The surface that the binder covers on its target, the YjbR protein from Actinomycetes, is a patch of beta strands and adjoining loops, rich in aromatic side chains and dotted with lysines and arginines. The binder is a helical minibinder of 93 residues.

Target sequence: MGGADAEAFQRMVMDLPEVEEREHANWVSLKVRGKGFCYLAQDGQEVLLKATREEQEALVAENPAAYEVAYTSGRFGWVKVRLAEVPVDELEELVVEAWRLSAPKRLAVAYLAGRG

Starting design: SNELDKTVKKLKKLVRKLAKKRGINPDELIEKVDALAKKVKKGEDPQDALRDVGVALQNIFAQGEPDDDEDLVFDLIEAPLYLADAVIEAQKQ

Here is the predicted structure of the unmutated complex.
């Protein structure tokens, strides 16, 4: 089973409600209700992903080939993800969690309740 | 006039705010931003200078104790995106 890619990532994002996508010169920003949760590099090789500090530490320790620290602030730790090094199902869990951390609670609860 | 000048000024302000909060020296990153702006105004290829700004920003985030508010970090993630946009726009002129 190969790793993920930008196309798989974009399909995951299309499934999430109220995602605001904007193209920039080097990155595509992904926000929900004005709060960024992921940024996709225009070369399609990596994603900057919102996580808790605890999850950031765990991901980097578990798979340093796929994950590295990008930023830390407050209770959040942003992770640089090498898409080709992460299974698609694992990436999906991380993308949904990143979105959930930025989405209003009612929106997140409604989405997760309807997800089959 | 000068979406480049506006984005440069905004990024430098945010960098100084982060550096003050973390008790670290912002000068290397400020120099990289100034060097980028200078290259763009001379019509030189900005790609290496853009990369240098990105690397310097990540390096400054690796320093000091992270007790910044979420809004400051969000602005610092976003400001380089707008800076790169402004650089590309200035190159078309």
């Amino acid at each position: 089973m190969g790793g993920a890619d930008a196309e798989a990532f974009q399909r995951m994002v299309m499934d999430l409600p109220e995602v605001e996508e904007r193209e920039h010169a080097n990155w595509v920003s992904l926000k929900v209700r004005g709060k960024g949760f992921c940024y996709l590099a225009q070369d399609g090789q990596e994603v900057l992903l919102k996580a808790t500090r605890e999850e950031q530490e765990a991901l980097v320790a578990e798979n340093p080939a796929a994950y590295e620290v990008a930023y830390t602030s407050g209770r959040f730790g942003w992770v640089k993800v090498r898409l080709a090094e992460v299974p698609v199902d694992e990436l999906e869990e991380l993308v949904v969690e990143a979105w959930r951390l930025s989405a209003p609670k009612r929106l997140a609860v409604a989405y997760l309740a309807g997800r089959g | 006039s000068n979406e480049l000048d506006k984005t440069v000024k905004k990024l430098k302000k945010l960098v100084r705010k982060l550096a003050k909060k973390r008790g670290i020296n912002p000068d290397e990153l400020i120099e990289k931003v100034d060097a980028l702006a200078k290259k763009v105004k001379k019509g030189e290829d900005p790609q290496d200078a853009l990369r240098d700004v990105g690397v310097a920003l990540q390096n400054i985030f690796a320093q000091g104790e992270p007790d910044d508010d979420e809004d400051l970090v969000f602005d610092l993630i976003e400001a380089p995106l707008y800076l790169a946009d402004a650089v590309i726009e200035a190159q078309k002129q």

All structures and binding outcomes here are computational estimates, and none has been measured. Each candidate is made from the best design so far, and its changes carry forward only if it improves on that design.

## Candidate 1: Y82T

Is the Y82T variant a stronger binder? No, it is predicted to be weaker. In binder helix 4, Y82 hydrogen-bonds to target R22 and rests against both it and target H24. Threonine only grazes H24, probably because it lacks the ring's reach.

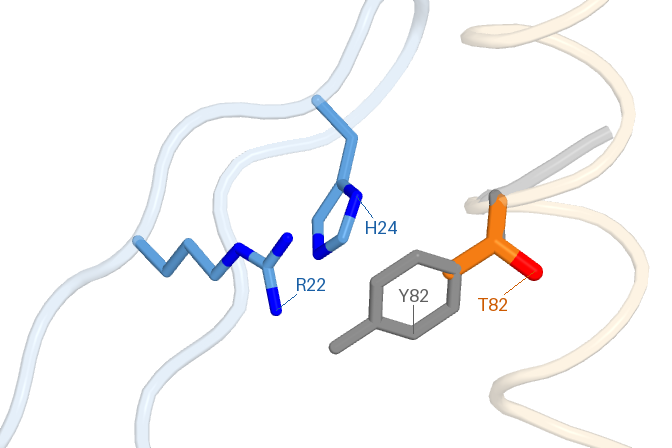
Y82T beside target R22 and H24, with the old side chain gray, the new one orange and target residues blue. Dashes in these pictures mark polar contacts in a single prediction; some don't hold up in repeat predictions, and the text doesn't count them.

## Candidate 2: F61L/P80H

Is the F61L/P80H variant worse at binding than the starting design? No, it is predicted to be better, and both changes stay. In helix 3, leucine keeps the phenylalanine's contact with target Y71 and adds target S73. In helix 4, where proline had no steady contact, histidine lies against Y71 and hydrogen-bonds to it. The binder also shifts, and neither change can be credited alone.

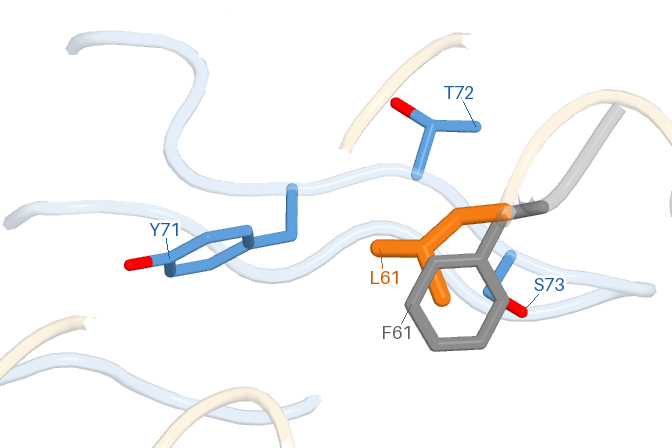
F61L near target Y71, T72 and S73, with the old binder laid onto the new pose.

## Candidate 3: I77L

Does I77L give better affinity than the best design so far? No, predicted affinity is far poorer. Binder I77, in helix 4, nestles against target Y39, Y71 and W78, while leucine misses Y39. The two side chains are the same size, so the shape of the branching seems to matter.

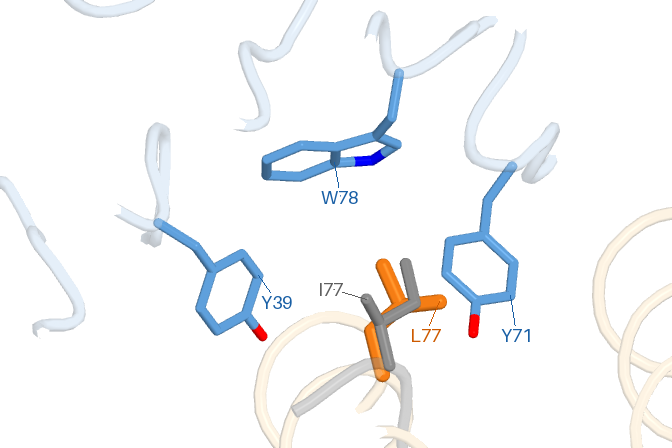
I77L among target Y39, Y71 and W78.

## Candidate 4: L61Y/E65D

Does L61Y/E65D undermine what the best design so far does well? Yes, modelled binding suffers badly. Beforehand, binder L61 touches target Y71 and S73, and binder loop residue E65 brushes target G74. The variant cannot be placed reliably, so there are no new contacts to explain the loss.

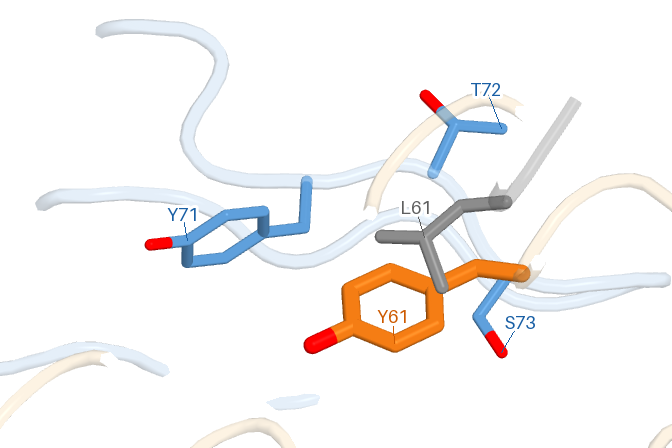
L61Y near target Y71, T72 and S73.

## Candidate 5: F74L/Y82R

If we make F74L/Y82R, do we lose affinity? Yes, predicted affinity falls steeply. Helix 4 gives up two rings: F74, which meets target S29, K31, G36, Y39 and W78, and Y82, which leans on target H24. No trustworthy pose emerges, and either change could be responsible.

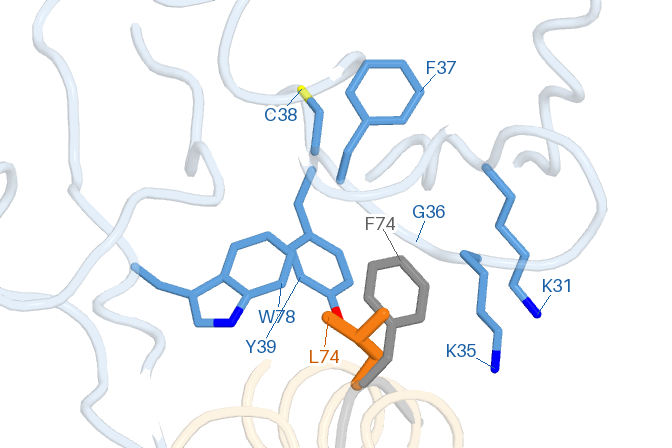
F74L, laid onto the earlier design's pose, near target K31, G36, Y39 and W78.

## Candidate 6: E78T

Is E78T likely to make the binder stickier? No, it is expected to be much less sticky. Binder E78, in helix 4, hydrogen-bonds to target H24 and lies against target Y39. Short, branched threonine may lack the reach or suit the helix less well, though its pose is too uncertain to tell.

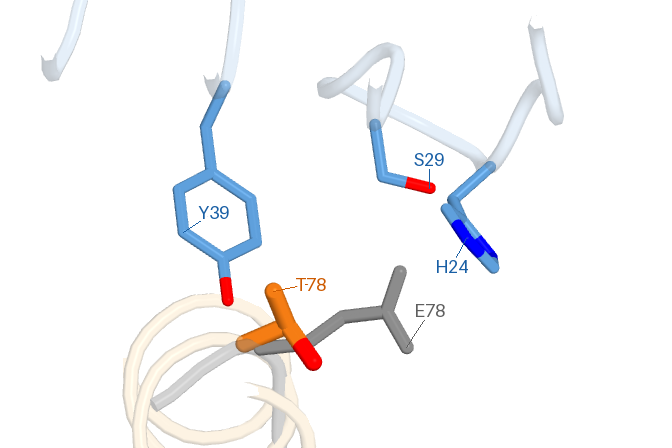
E78T, laid onto the earlier design's pose, near target H24, S29 and Y39.

## Candidate 7: E28D/Q58K

Is the E28D/Q58K variant a stronger binder? Yes, it is predicted to be stronger, and both changes carry forward. Binder position 28, in helix 2, has no lasting target contact before or after. In helix 3, glutamine's hydrogen bond to the backbone of target T72 gives way to lysine lying against target Y71. Lysine's long hydrocarbon stem may suit that ring, but its effect is not isolated.

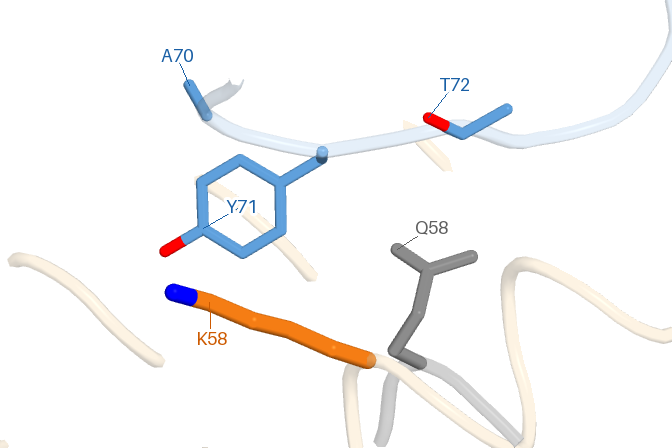
Q58K beside target A70, Y71 and T72.

## Candidate 8: E65D

Does the E65D variant bind worse than the best design so far? No, it is computed to bind better, and the change is kept. This binder loop residue becomes one carbon shorter and keeps its charge. Neither version steadily touches the target, so contacts do not explain the gain. The result points to L61Y as the likelier trouble in candidate 4.

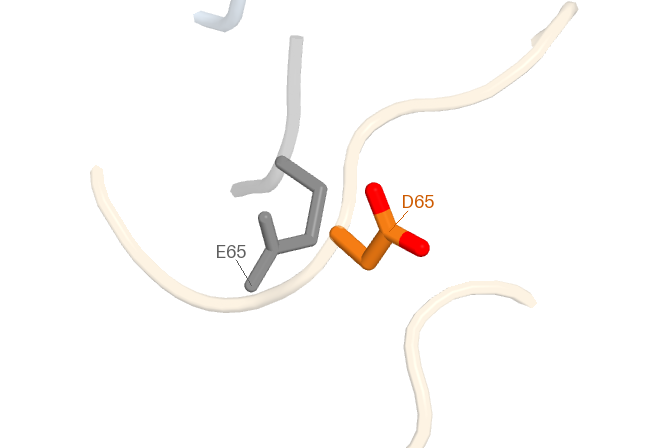
E65D, with no target residue close enough to draw.

## Candidate 9: A62V/F74D

Does A62V/F74D give this binder better affinity? No, its predicted affinity is poorer. In helix 3, valine settles against target T72, which alanine only skimmed. Aspartate trades the broad contacts of binder F74 for a salt bridge with target K50, while binder E70 loses its own bridge to that lysine. The new charge may simply displace an existing partner.

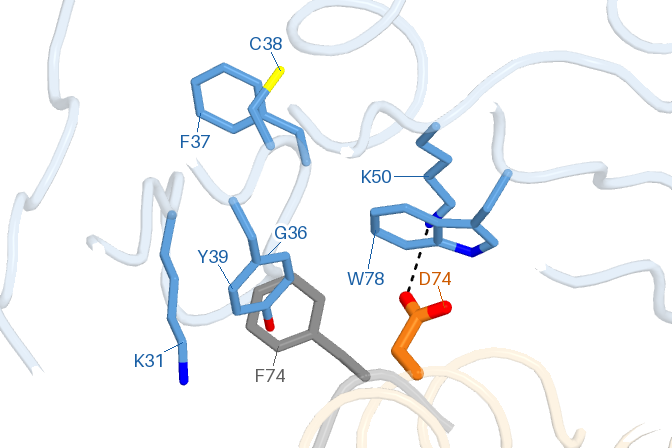
F74D near target K31, G36, Y39, K50 and W78.

## Candidate 10: D69L

Does D69L undermine the best design so far? No, modelled binding keeps pace, but without a gain the change is dropped. Neither side chain at this binder loop position holds on to the target. Nearby, binder D68 gains a salt bridge with target R75, perhaps offsetting contacts lost elsewhere.

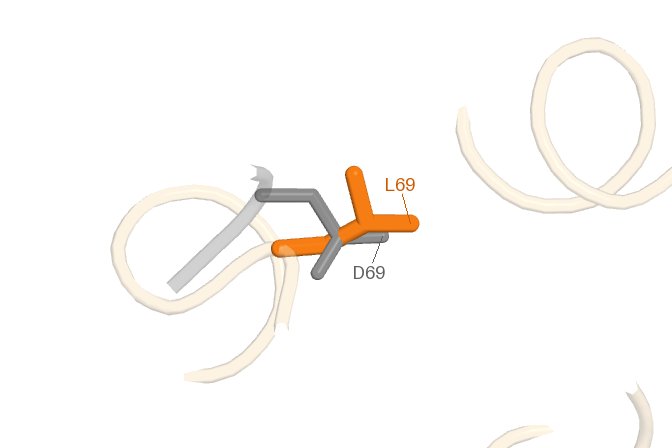
D69L, with no target residue near enough to show.

## Candidate 11: L61S/E78W

If we make L61S/E78W, do we lose affinity? Yes, computed affinity drops sharply. Serine still touches target Y71 but loses leucine's hold on target S73. Bulky tryptophan leaves the glutamate's partners, target S29 and Y39, for target W27, A41, E46 and L48. The binder sits in a different pose, so these contacts replace part of the old fit.

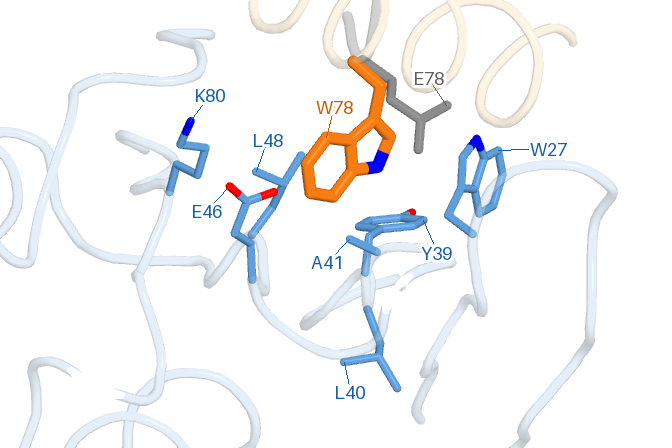
E78W near target W27, A41, E46 and L48, with the old binder laid onto the new pose.

## Candidate 12: L57F/L61M

Is L57F/L61M likely to make the binder stickier? No, it is predicted to be far less sticky. In helix 3, phenylalanine meets target Y71 more fully than leucine did. Methionine keeps Y71 and a backbone hydrogen bond to target S73 but no longer fits closely against that serine. Crowding around Y71 is one possible cause.

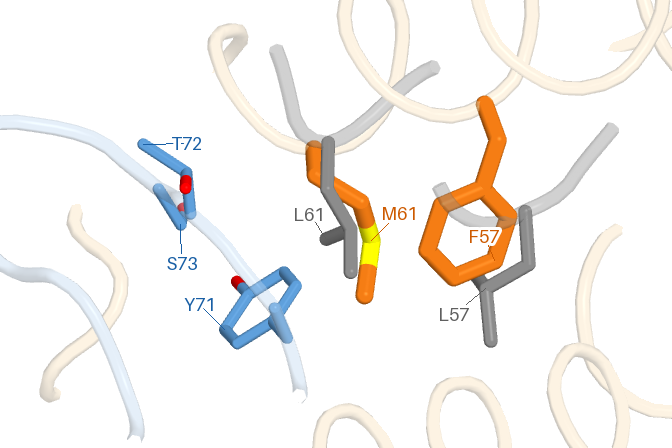
L57F and L61M beside target Y71, T72 and S73.

## Candidate 13: E70I

Is the E70I variant a stronger binder? No, it is modelled as much weaker. Binder E70, early in helix 4, forms salt bridges with target K50 and R75 and touches target F76. Isoleucine keeps F76 and adds target W78, but the extra hydrophobic contact apparently cannot replace the paired charges.

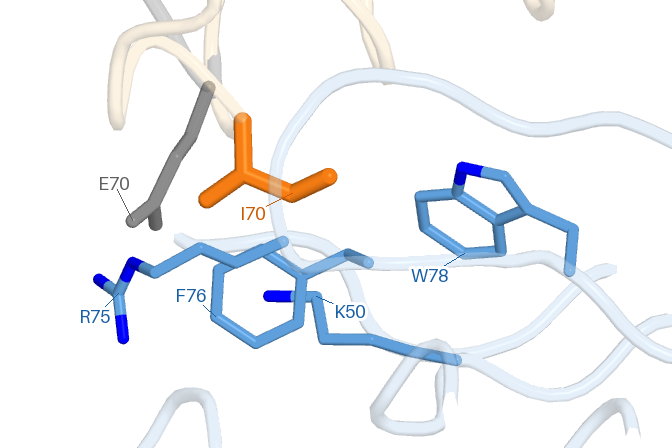
E70I among target K50, R75, F76 and W78.

## Candidate 14: F74D/I77V

Is the F74D/I77V variant worse at binding? Yes, it is predicted to be far worse. Aspartate again takes target K50 from binder E70, while the smaller valine keeps only target Y71 and W78. Both positions let go of target Y39, which plausibly hollows out the center of the interface.

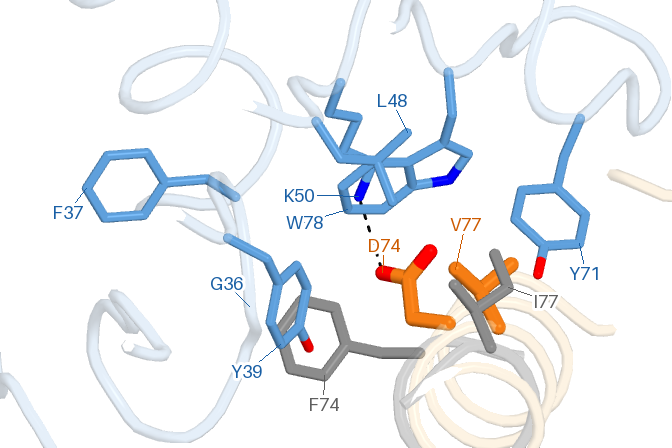
F74D and I77V near target Y39, K50, Y71 and W78.

## Candidate 15: H80L

Does H80L give better affinity than the best design so far? No, expected affinity is much poorer. Histidine both touches and hydrogen-bonds to target Y71, whereas leucine finds no steady partner and the binder shifts. The polar ring probably helps to hold helix 4 in place.

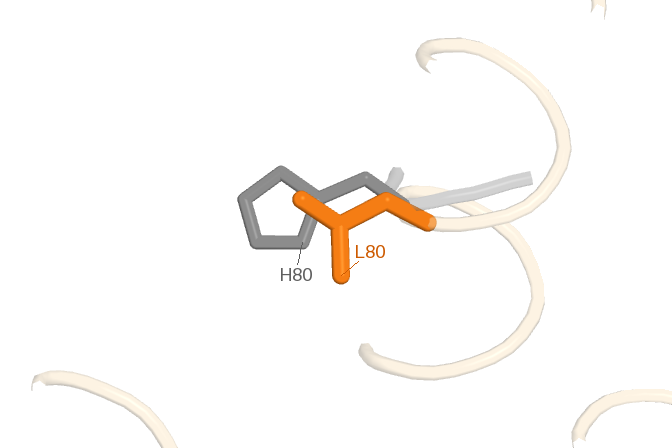
H80L, with the old binder laid onto the new pose and no target residue close enough to draw.

## Candidate 16: K58F/E70D

Does K58F/E70D undermine what the binder already does well? Yes, predicted binding is greatly weakened. Phenylalanine loses the lysine's contact with target Y71. The shorter aspartate keeps the bridge to target K50 but not to target R75, and hydrogen-bonds to target S73 and W78. The pose shifts, and the two effects cannot be separated.

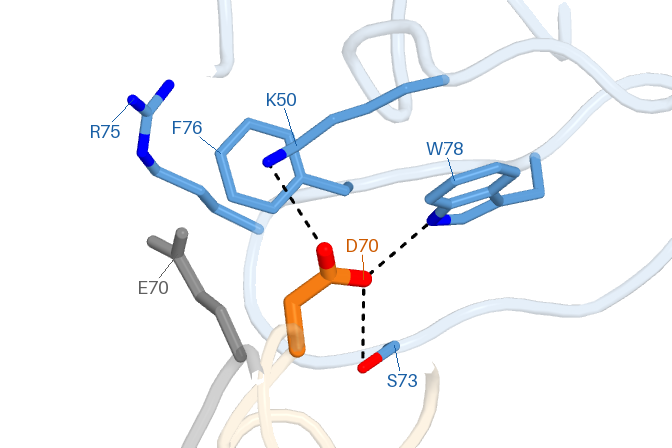
E70D among target K50, S73, R75, F76 and W78.

## Candidate 17: F74L/Y82F

If we make F74L/Y82F, do we lose affinity? Yes, the predicted loss is large. Binder position 82 keeps a ring against target H24 and adds target W27, but leucine at binder position 74 retains only target W78. That shrunken footprint is a plausible cause, although F74L is never tried alone.

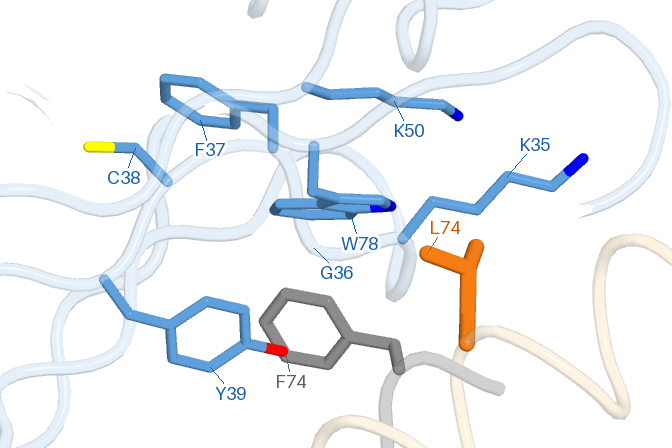
F74L near target G36, F37, Y39 and W78.

## What this target wants

The best design overall is candidate 8, which carries E28D/Q58K/F61L/E65D/P80H and is predicted to bind far better than the start.

Final design: SNELDKTVKKLKKLVRKLAKKRGINPDDLIEKVDALAKKVKKGEDPQDALRDVGVALKNILAQGDPDDDEDLVFDLIEAHLYLADAVIEAQKQ

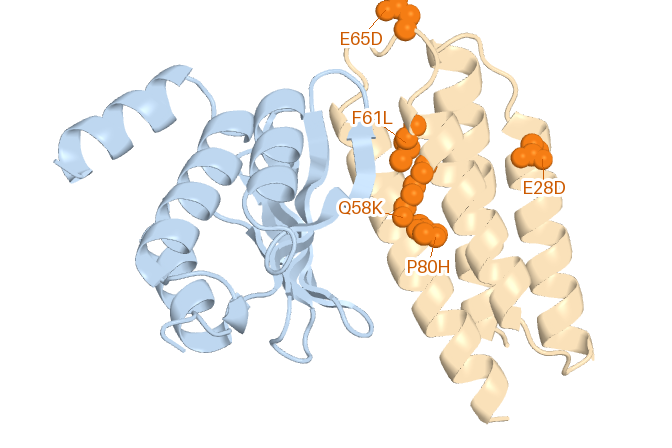
The whole final complex, with the target pale blue, the binder pale orange and the side chains that differ from the start as orange spheres.

The predictions favor an interface carried by binder helix 4. At its center, aromatic F74 and beta-branched I77 cover target Y39 and W78, with binder L81 against target W27, Y39 and L48. Around them, the favored binder side chains are polar and have reach: glutamate at 70 for target K50 and R75, glutamate at 78 for target S29 and Y39, histidine at 80 for target Y71, and tyrosine at 82 for target H24.

In helix 3, the predictions favor lysine at 58 and leucine at 61 against target Y71, though that evidence comes from paired changes. Aspartate is preferred at binder loop position 65, for reasons the contacts do not reveal.

They disfavor shrinking the binder's rings at 74 and 82, and replacing its salt-bridging or hydrogen-bonding side chains with hydrophobic ones. Although the target's surface is rich in aromatics, it appears to ask for a precise fit, and even exchanging isoleucine for leucine at binder position 77 carries a large predicted cost.